Biochemist: The target is a peroxiredoxin from Alphaproteobacteria: MAVDTDTQLRTVEHLTGRDLPPLILPATNGQNVFCTDLAGWSVFYFYPRTSPPNAMPIEGWNEIPGARGCTPQSCGFRDHFEDLKSAGATAVFGVSAQDTDYQREAVDRLRLPFPLISDTGMLFHRTLGLPVFTAAGLTLYGRVTLVTFGNSIKQVFDPVSDPAGNAQTVLAHLKTQQQE

The starting nanobody, numbered sequentially along its chain, is: EVQLVESGGGLVQPGGSLRLSCAASGRTSSINSEAWFRQAPGQEREFVAGILELLGETLYADSVRGRFTNSRDNSKNTLYLQMNSLRAEDTAVYYCAAIDYIAVLDPNSEKLFAYWGQGTLVTVSS

Structural biologist: Every structure and binding effect here is a computed estimate, presumably reasonable, but not a measurement.

Biochemist: What happens with p.Ile99Leu and p.Val104Ala, both in the binder's CDR3?

Structural biologist: Ile99 has no stable contact, while Val104 rests on the target's Leu123. The mutant is predicted to bind better and becomes the running best. Leu99 now grazes target Ile24, and Ala104 only brushes Leu123. These faint contacts do not readily explain the gain.

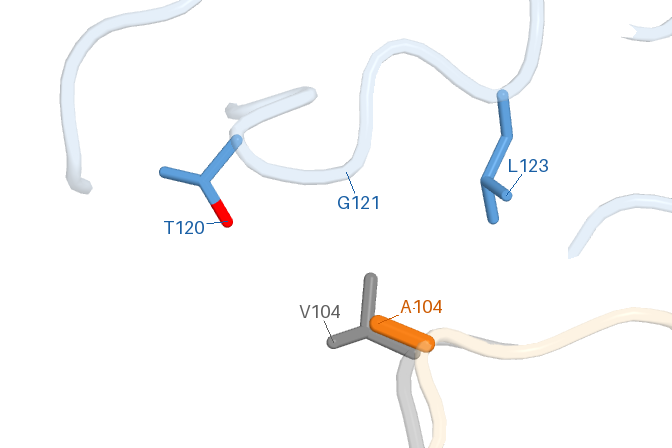
Mutation p.Val104Ala near target Thr120, Gly121 and Leu123, with the old side chain gray, the new one orange and target residues blue. Only one of the repeated predictions is pictured each time, with dashes for its possible hydrogen bonds; the text follows the consensus of the predictions, so the two can differ.

Biochemist: What about p.Leu54Ser with p.Leu55Val in CDR2?

Structural biologist: Leu54 lightly touches target Pro21 and Thr127, and Leu55 packs against Arg126 and Thr127 in a target helix. The modelled interface deteriorates sharply, so the running best stands. No reliable pose emerges. Shortening both leucines may remove nonpolar cover from that helix.

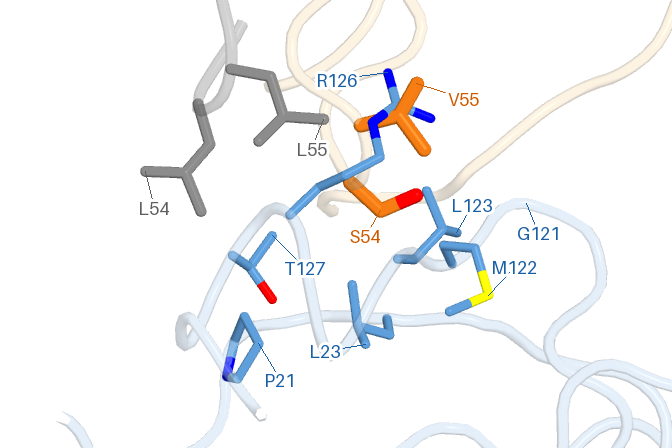
Mutations p.Leu54Ser and p.Leu55Val, overlaid on the earlier pose, near target Pro21, Arg126 and Thr127.

Biochemist: How does the combination of p.Ser33Thr, p.Glu53Leu, p.Ile102Val and p.Ala104Val fare?

Structural biologist: Ser33 in CDR1 and Glu53 in CDR2 make no lasting contact. Ile102 forms backbone-to-backbone hydrogen bonds with target Pro22 and Ile24 and packs against Pro22, Leu23 and Leu123, which Ala104 just reaches. This mutant is predicted to bind better, and all four mutations carry forward.

Thr33 and Leu53 still lack steady contacts. Val102 keeps the backbone bonds and the packing on both leucines, though not on Pro22, and binder Tyr101 stops packing on target Asp37. Val104 regains its hold on Leu123, a plausible but unisolated contribution.

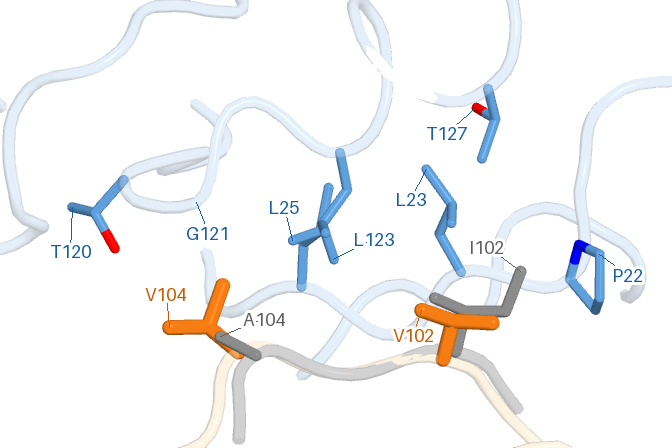
Mutations p.Ile102Val and p.Ala104Val beside target Pro22, Leu23 and Leu123.

Biochemist: And p.Leu55Arg together with p.Leu112Gln?

Structural biologist: Leu55 lies against target Arg126 and Thr127, while Leu112 in CDR3 skims the target's Ile24 and Asn32. Predicted binding is far worse, and neither mutation is kept. The binder has no trustworthy placement. An arginine beside Arg126 could bring charge repulsion, though losing Leu112 may also matter.

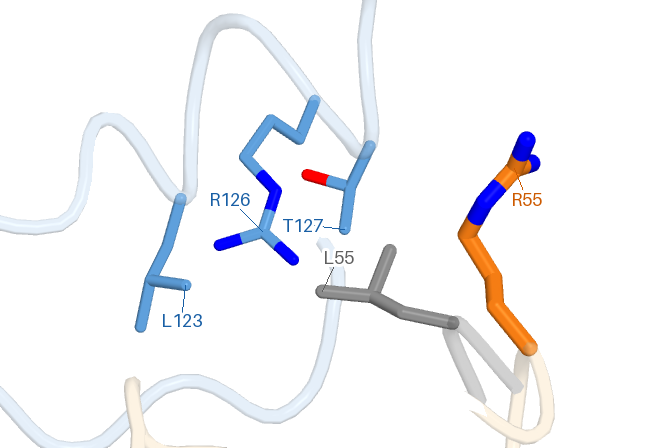
Mutation p.Leu55Arg, overlaid on the earlier pose, near target Leu123, Arg126 and Thr127.

Biochemist: Suppose p.Leu55Arg is paired with p.Tyr101Arg?

Structural biologist: Leu55 again starts on Arg126 and Thr127. Tyr101 in CDR3 spreads over target Pro22, Leu23, Ile24 and Phe34 and hydrogen-bonds to Asp37. The modelled interface deteriorates severely, leaving the running best unchanged. Again the pose is uncertain. Arginine might in principle pair with Asp37, but it probably replaces an aromatic ring poorly on so nonpolar a patch.

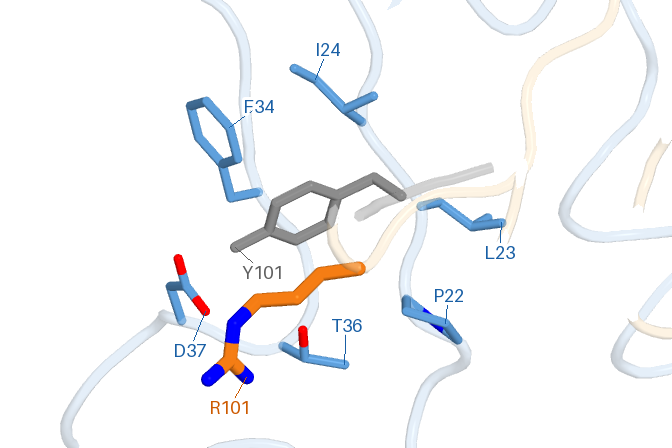
Mutation p.Tyr101Arg, overlaid on the earlier pose, near target Pro22, Ile24, Phe34 and Asp37.

Biochemist: What do p.Asp100Asn and p.Ala103Leu do in CDR3?

Structural biologist: Asp100 has no persistent contact, and Ala103 grazes target Ile24 and Leu123. The modelled interface improves, making this the running best. Asn100 brushes Pro22, and Leu103 touches the same pair as the alanine, still lightly. Elsewhere in the binder, Leu99 settles onto Ile24, while Leu55 loses its packing on Thr127 and Tyr101 on Leu23. Removing a charge and adding nonpolar surface may suit this hydrophobic region, but the contacts give no clear answer.

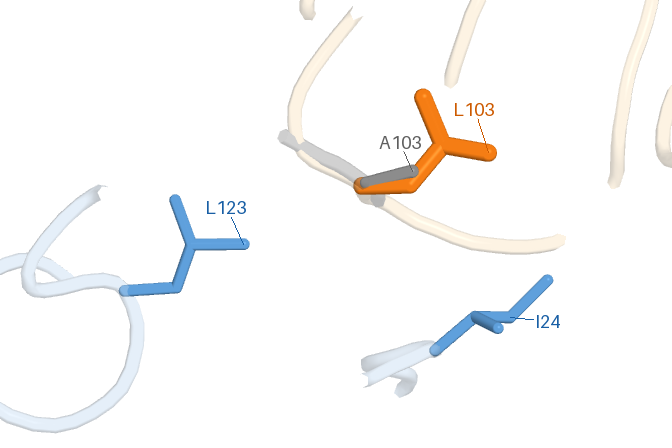
Mutation p.Ala103Leu beside target Ile24 and Leu123.

Biochemist: What comes of p.Asn32Ser, p.Glu57Asp, p.Leu103Ser and p.Val104His?

Structural biologist: The binder's Asn32, in CDR1, grazes target Pro22, and Glu57 in CDR2 forms a salt bridge with Arg126. Leu103 skims Ile24 and Leu123, and Val104 packs on Leu123. The mutant is predicted to bind much worse and is set aside.

Both serines retain the light contacts, and Asp57 keeps the salt bridge. His104, however, only brushes Thr120, Gly121 and Leu123. Polar side chains at 103 and 104 probably suit the surface around Leu123 poorly.

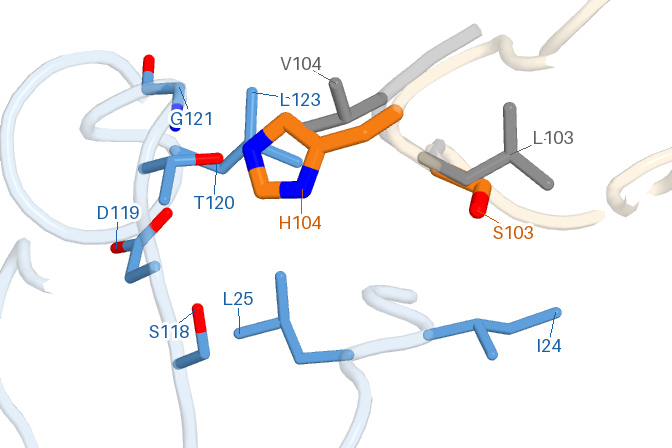
Mutations p.Leu103Ser and p.Val104His near target Ile24, Thr120, Gly121 and Leu123.

Biochemist: How about p.Leu55Phe and p.Glu57Val?

Structural biologist: Both old residues engage target Arg126, Leu55 by packing and Glu57 by charge pairing. The modelled interface deteriorates markedly, and the running best holds. The pose shifts, with Phe55 against Leu123, Arg126 and Thr127, and Val57 hardly reaching Arg126. The wider packing apparently cannot offset the lost salt bridge, or the ring itself displaces the binder.

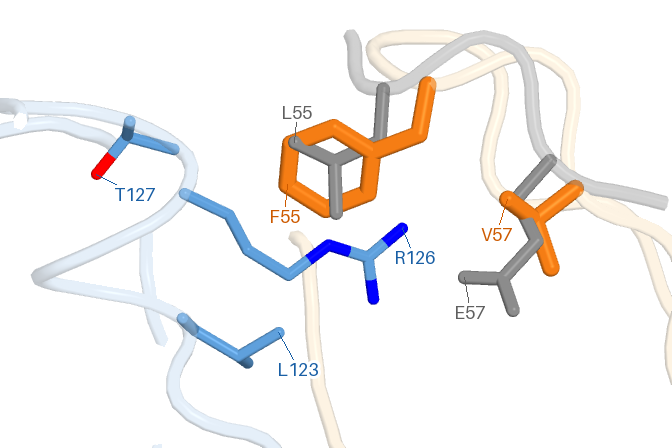
Mutations p.Leu55Phe and p.Glu57Val beside target Leu123, Arg126 and Thr127.

Biochemist: Where do p.Asn32Leu, p.Glu57Leu, p.Tyr101His and p.Val104Leu lead?

Structural biologist: Binder Asn32 brushes target Pro22, Glu57 pairs with Arg126, and Val104 sits on Leu123. Tyr101 covers Pro22, Ile24 and Phe34 and hydrogen-bonds to Asp37. This mutant is predicted to bind worse, so it is dropped.

Leu32 packs on Pro22 and Leu57 on Arg126, without a salt bridge. His101 keeps the packing but lacks the Asp37 bond, and Leu104 rests on Gly121 instead of Leu123. Binder Leu99 and Val102 also lose their packing on Ile24 and Leu123, respectively. Both the polar and the nonpolar losses could contribute.

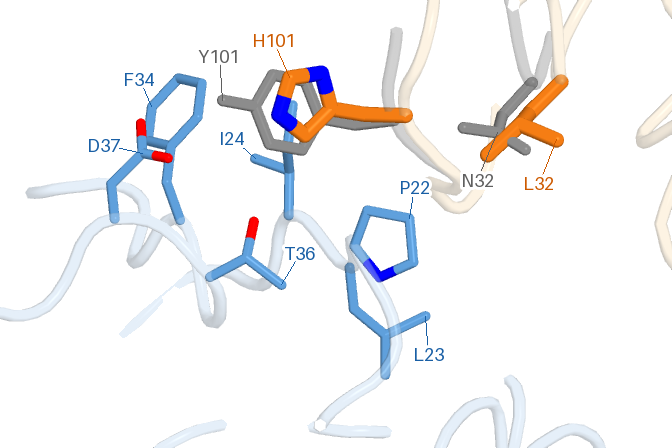
Mutations p.Tyr101His and p.Asn32Leu near target Pro22, Ile24, Phe34 and Asp37.

Biochemist: What is the effect of p.Leu55Thr with p.Leu103Asp?

Structural biologist: Leu55 leans on target Arg126, and Leu103 lightly contacts Ile24 and Leu123. Predicted binding falls steeply, and the running best remains. No dependable pose is found. Aspartate would put a charge beside two hydrophobic side chains, and threonine may be too short and polar to stand in for Leu55.

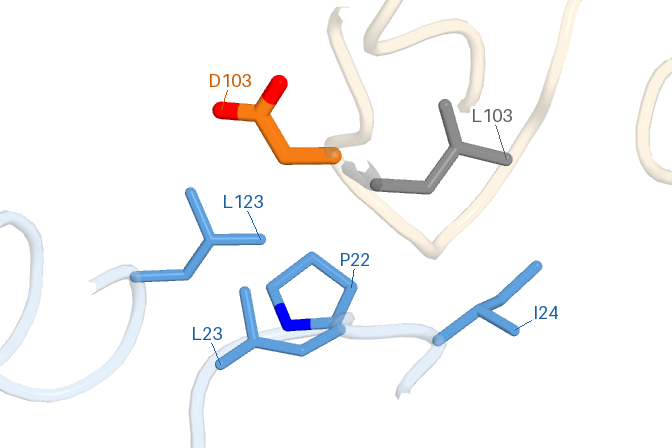
Mutation p.Leu103Asp, overlaid on the earlier pose, near target Ile24 and Leu123.

Biochemist: What about p.Ser30Lys, p.Asn32Gln, p.Gly56Asp and p.Phe113Met?

Structural biologist: Ser30 in CDR1, Gly56 in CDR2 and Phe113 in CDR3 have no steady contacts, and binder Asn32 just touches target Pro22. The modelled interface improves, and this becomes the running best. The longer Gln32 packs on Pro22, while the other three still make no stable contact. That packing may help, although indirect effects of the others cannot be excluded.

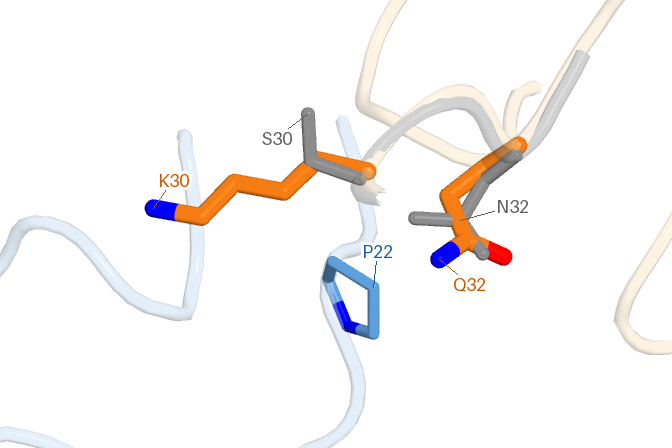
Mutations p.Asn32Gln and p.Ser30Lys, shown with target Pro22.

Biochemist: And p.Tyr101Arg combined with p.Leu112Tyr?

Structural biologist: Tyr101 now packs on target Pro22, Ile24, Phe34 and Asp37, hydrogen-bonding to the aspartate. Leu112 skims the target's Ile24 and Asn32. The pair is predicted to bind worse and is not retained. Arg101 lies along Pro22, Leu23 and Ile24 but loses Phe34 and forms no salt bridge with Asp37. Tyr112 packs on Ile24 and Val33, which seemingly does not compensate.

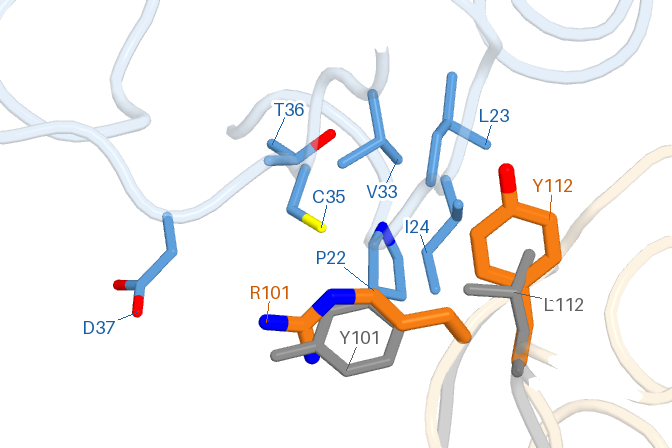
Mutations p.Tyr101Arg and p.Leu112Tyr near target Pro22, Ile24, Val33 and Asp37.

Biochemist: What happens with p.Leu54Phe and p.Leu99Tyr?

Structural biologist: In the running best, Leu54 packs on target Thr127 and Leu99 on Ile24. The modelled interface deteriorates greatly, so both leucines stay. Phe54 reaches Pro21, Pro22 and Thr127, and Tyr99 covers Ile24 and Phe34. Binder Leu55, Tyr101 and Leu103 gain packing on Thr127, Leu23 and Ile24, respectively, while Tyr101 stops packing on Asp37. These mostly added contacts do not explain the decline, though the rings may crowd the fit.

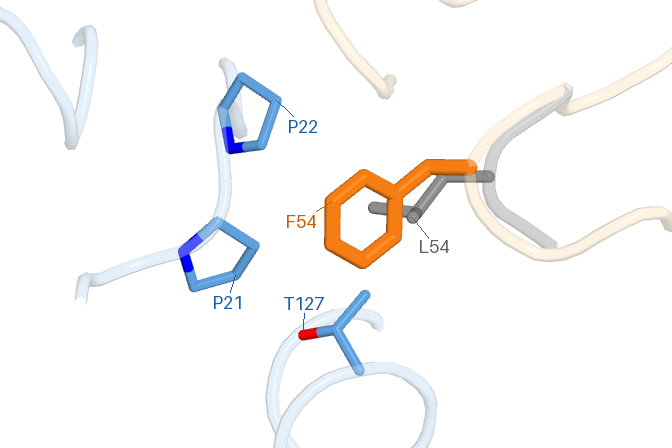
Mutation p.Leu54Phe beside target Pro21, Pro22 and Thr127.

Biochemist: How does a mutant with p.Leu54Ile, p.Asn100Thr, p.Tyr101Leu and p.Val102His do?

Structural biologist: Leu54 rests on target Thr127, and Asn100 grazes Pro22. Tyr101 spans Pro22, Ile24, Phe34 and Asp37, with its hydrogen bond. Val102 makes the backbone bonds to Pro22 and Ile24 and packs on Leu23 and Leu123. It is predicted to bind far worse and is discarded. No credible pose results. Leucine lacks the tyrosine's ring and hydroxyl, and histidine may be too bulky and polar beside the target's leucines.

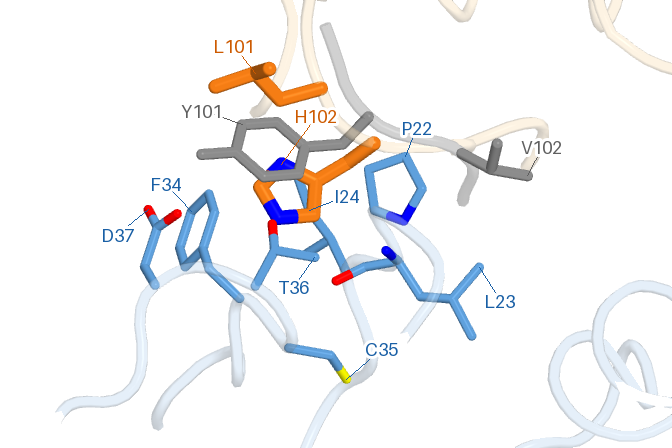
Mutations p.Tyr101Leu and p.Val102His, overlaid on the earlier pose, near target Pro22, Leu23, Ile24, Phe34 and Asp37.

Biochemist: What about p.Glu57Ser, p.Leu99Ile, p.Val102Ala and p.Leu103Phe?

Structural biologist: Glu57 pairs with target Arg126, Leu99 packs on Ile24, and Leu103 brushes Ile24 and Leu123. Val102 supplies its backbone bonds and contacts Leu23 and Leu123. The modelled interface deteriorates, and the running best is unchanged.

Ser57 offers Arg126 only a hydrogen bond, and Ile99 scarcely reaches Ile24. Ala102 keeps the backbone bonds but loses both leucines. Phe103 packs on Ile24 and binder Leu55 regains Thr127, apparently too little in return.

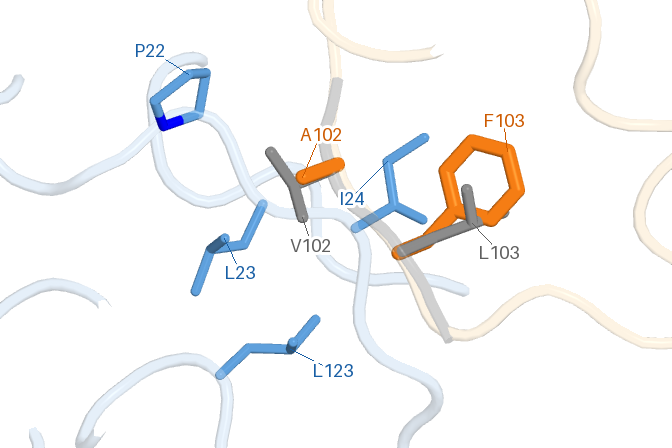
Mutations p.Val102Ala and p.Leu103Phe near target Pro22, Leu23, Ile24 and Leu123.

Biochemist: Which design is best overall?

Structural biologist: The one that adds p.Ser30Lys, p.Asn32Gln, p.Gly56Asp and p.Phe113Met to the earlier p.Ser33Thr, p.Glu53Leu, p.Ile99Leu, p.Asp100Asn, p.Ile102Val and p.Ala103Leu. It is predicted to bind far better than the start, with a confidently modelled interface.

Its sequence is: EVQLVESGGGLVQPGGSLRLSCAASGRTSKIQTEAWFRQAPGQEREFVAGILLLLDETLYADSVRGRFTNSRDNSKNTLYLQMNSLRAEDTAVYYCAALNYVLVLDPNSEKLMAYWGQGTLVTVSS

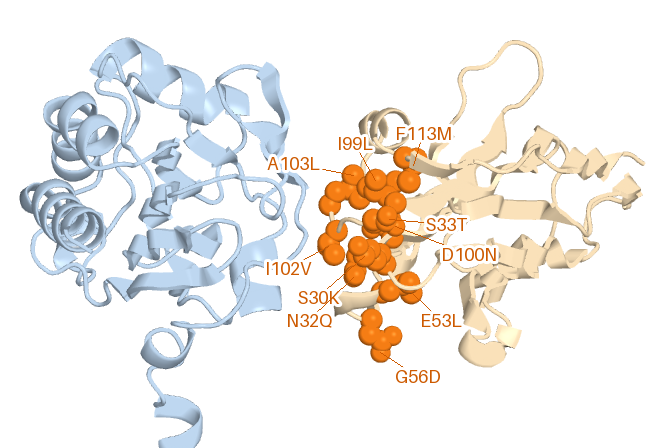
The whole final complex, with the target pale blue, the binder pale orange and side chains that differ from the start as orange spheres.

Biochemist: What does this target want from a binder?

Structural biologist: The predictions favor a CDR3 that pairs its backbone with target Pro22 and Ile24 through position 102, with compact branched side chains such as valine at 102 and 104 against Leu123. They favor Tyr101, whose ring covers Pro22, Ile24 and Phe34 while it hydrogen-bonds to Asp37, and leucines at 99 and 103 near Ile24. On the target helix, the preferred arrangement is binder Leu54 on Thr127, Leu55 on Arg126, and Glu57 supplying the salt bridge. Binder Gln32 adds packing on Pro22.

They disfavor replacing Leu54, Leu55, Glu57 or Tyr101, putting polar or charged side chains at 102 to 104, and adding aromatic bulk merely to gain contacts. Because every mutant changes several residues, each preference remains an inference.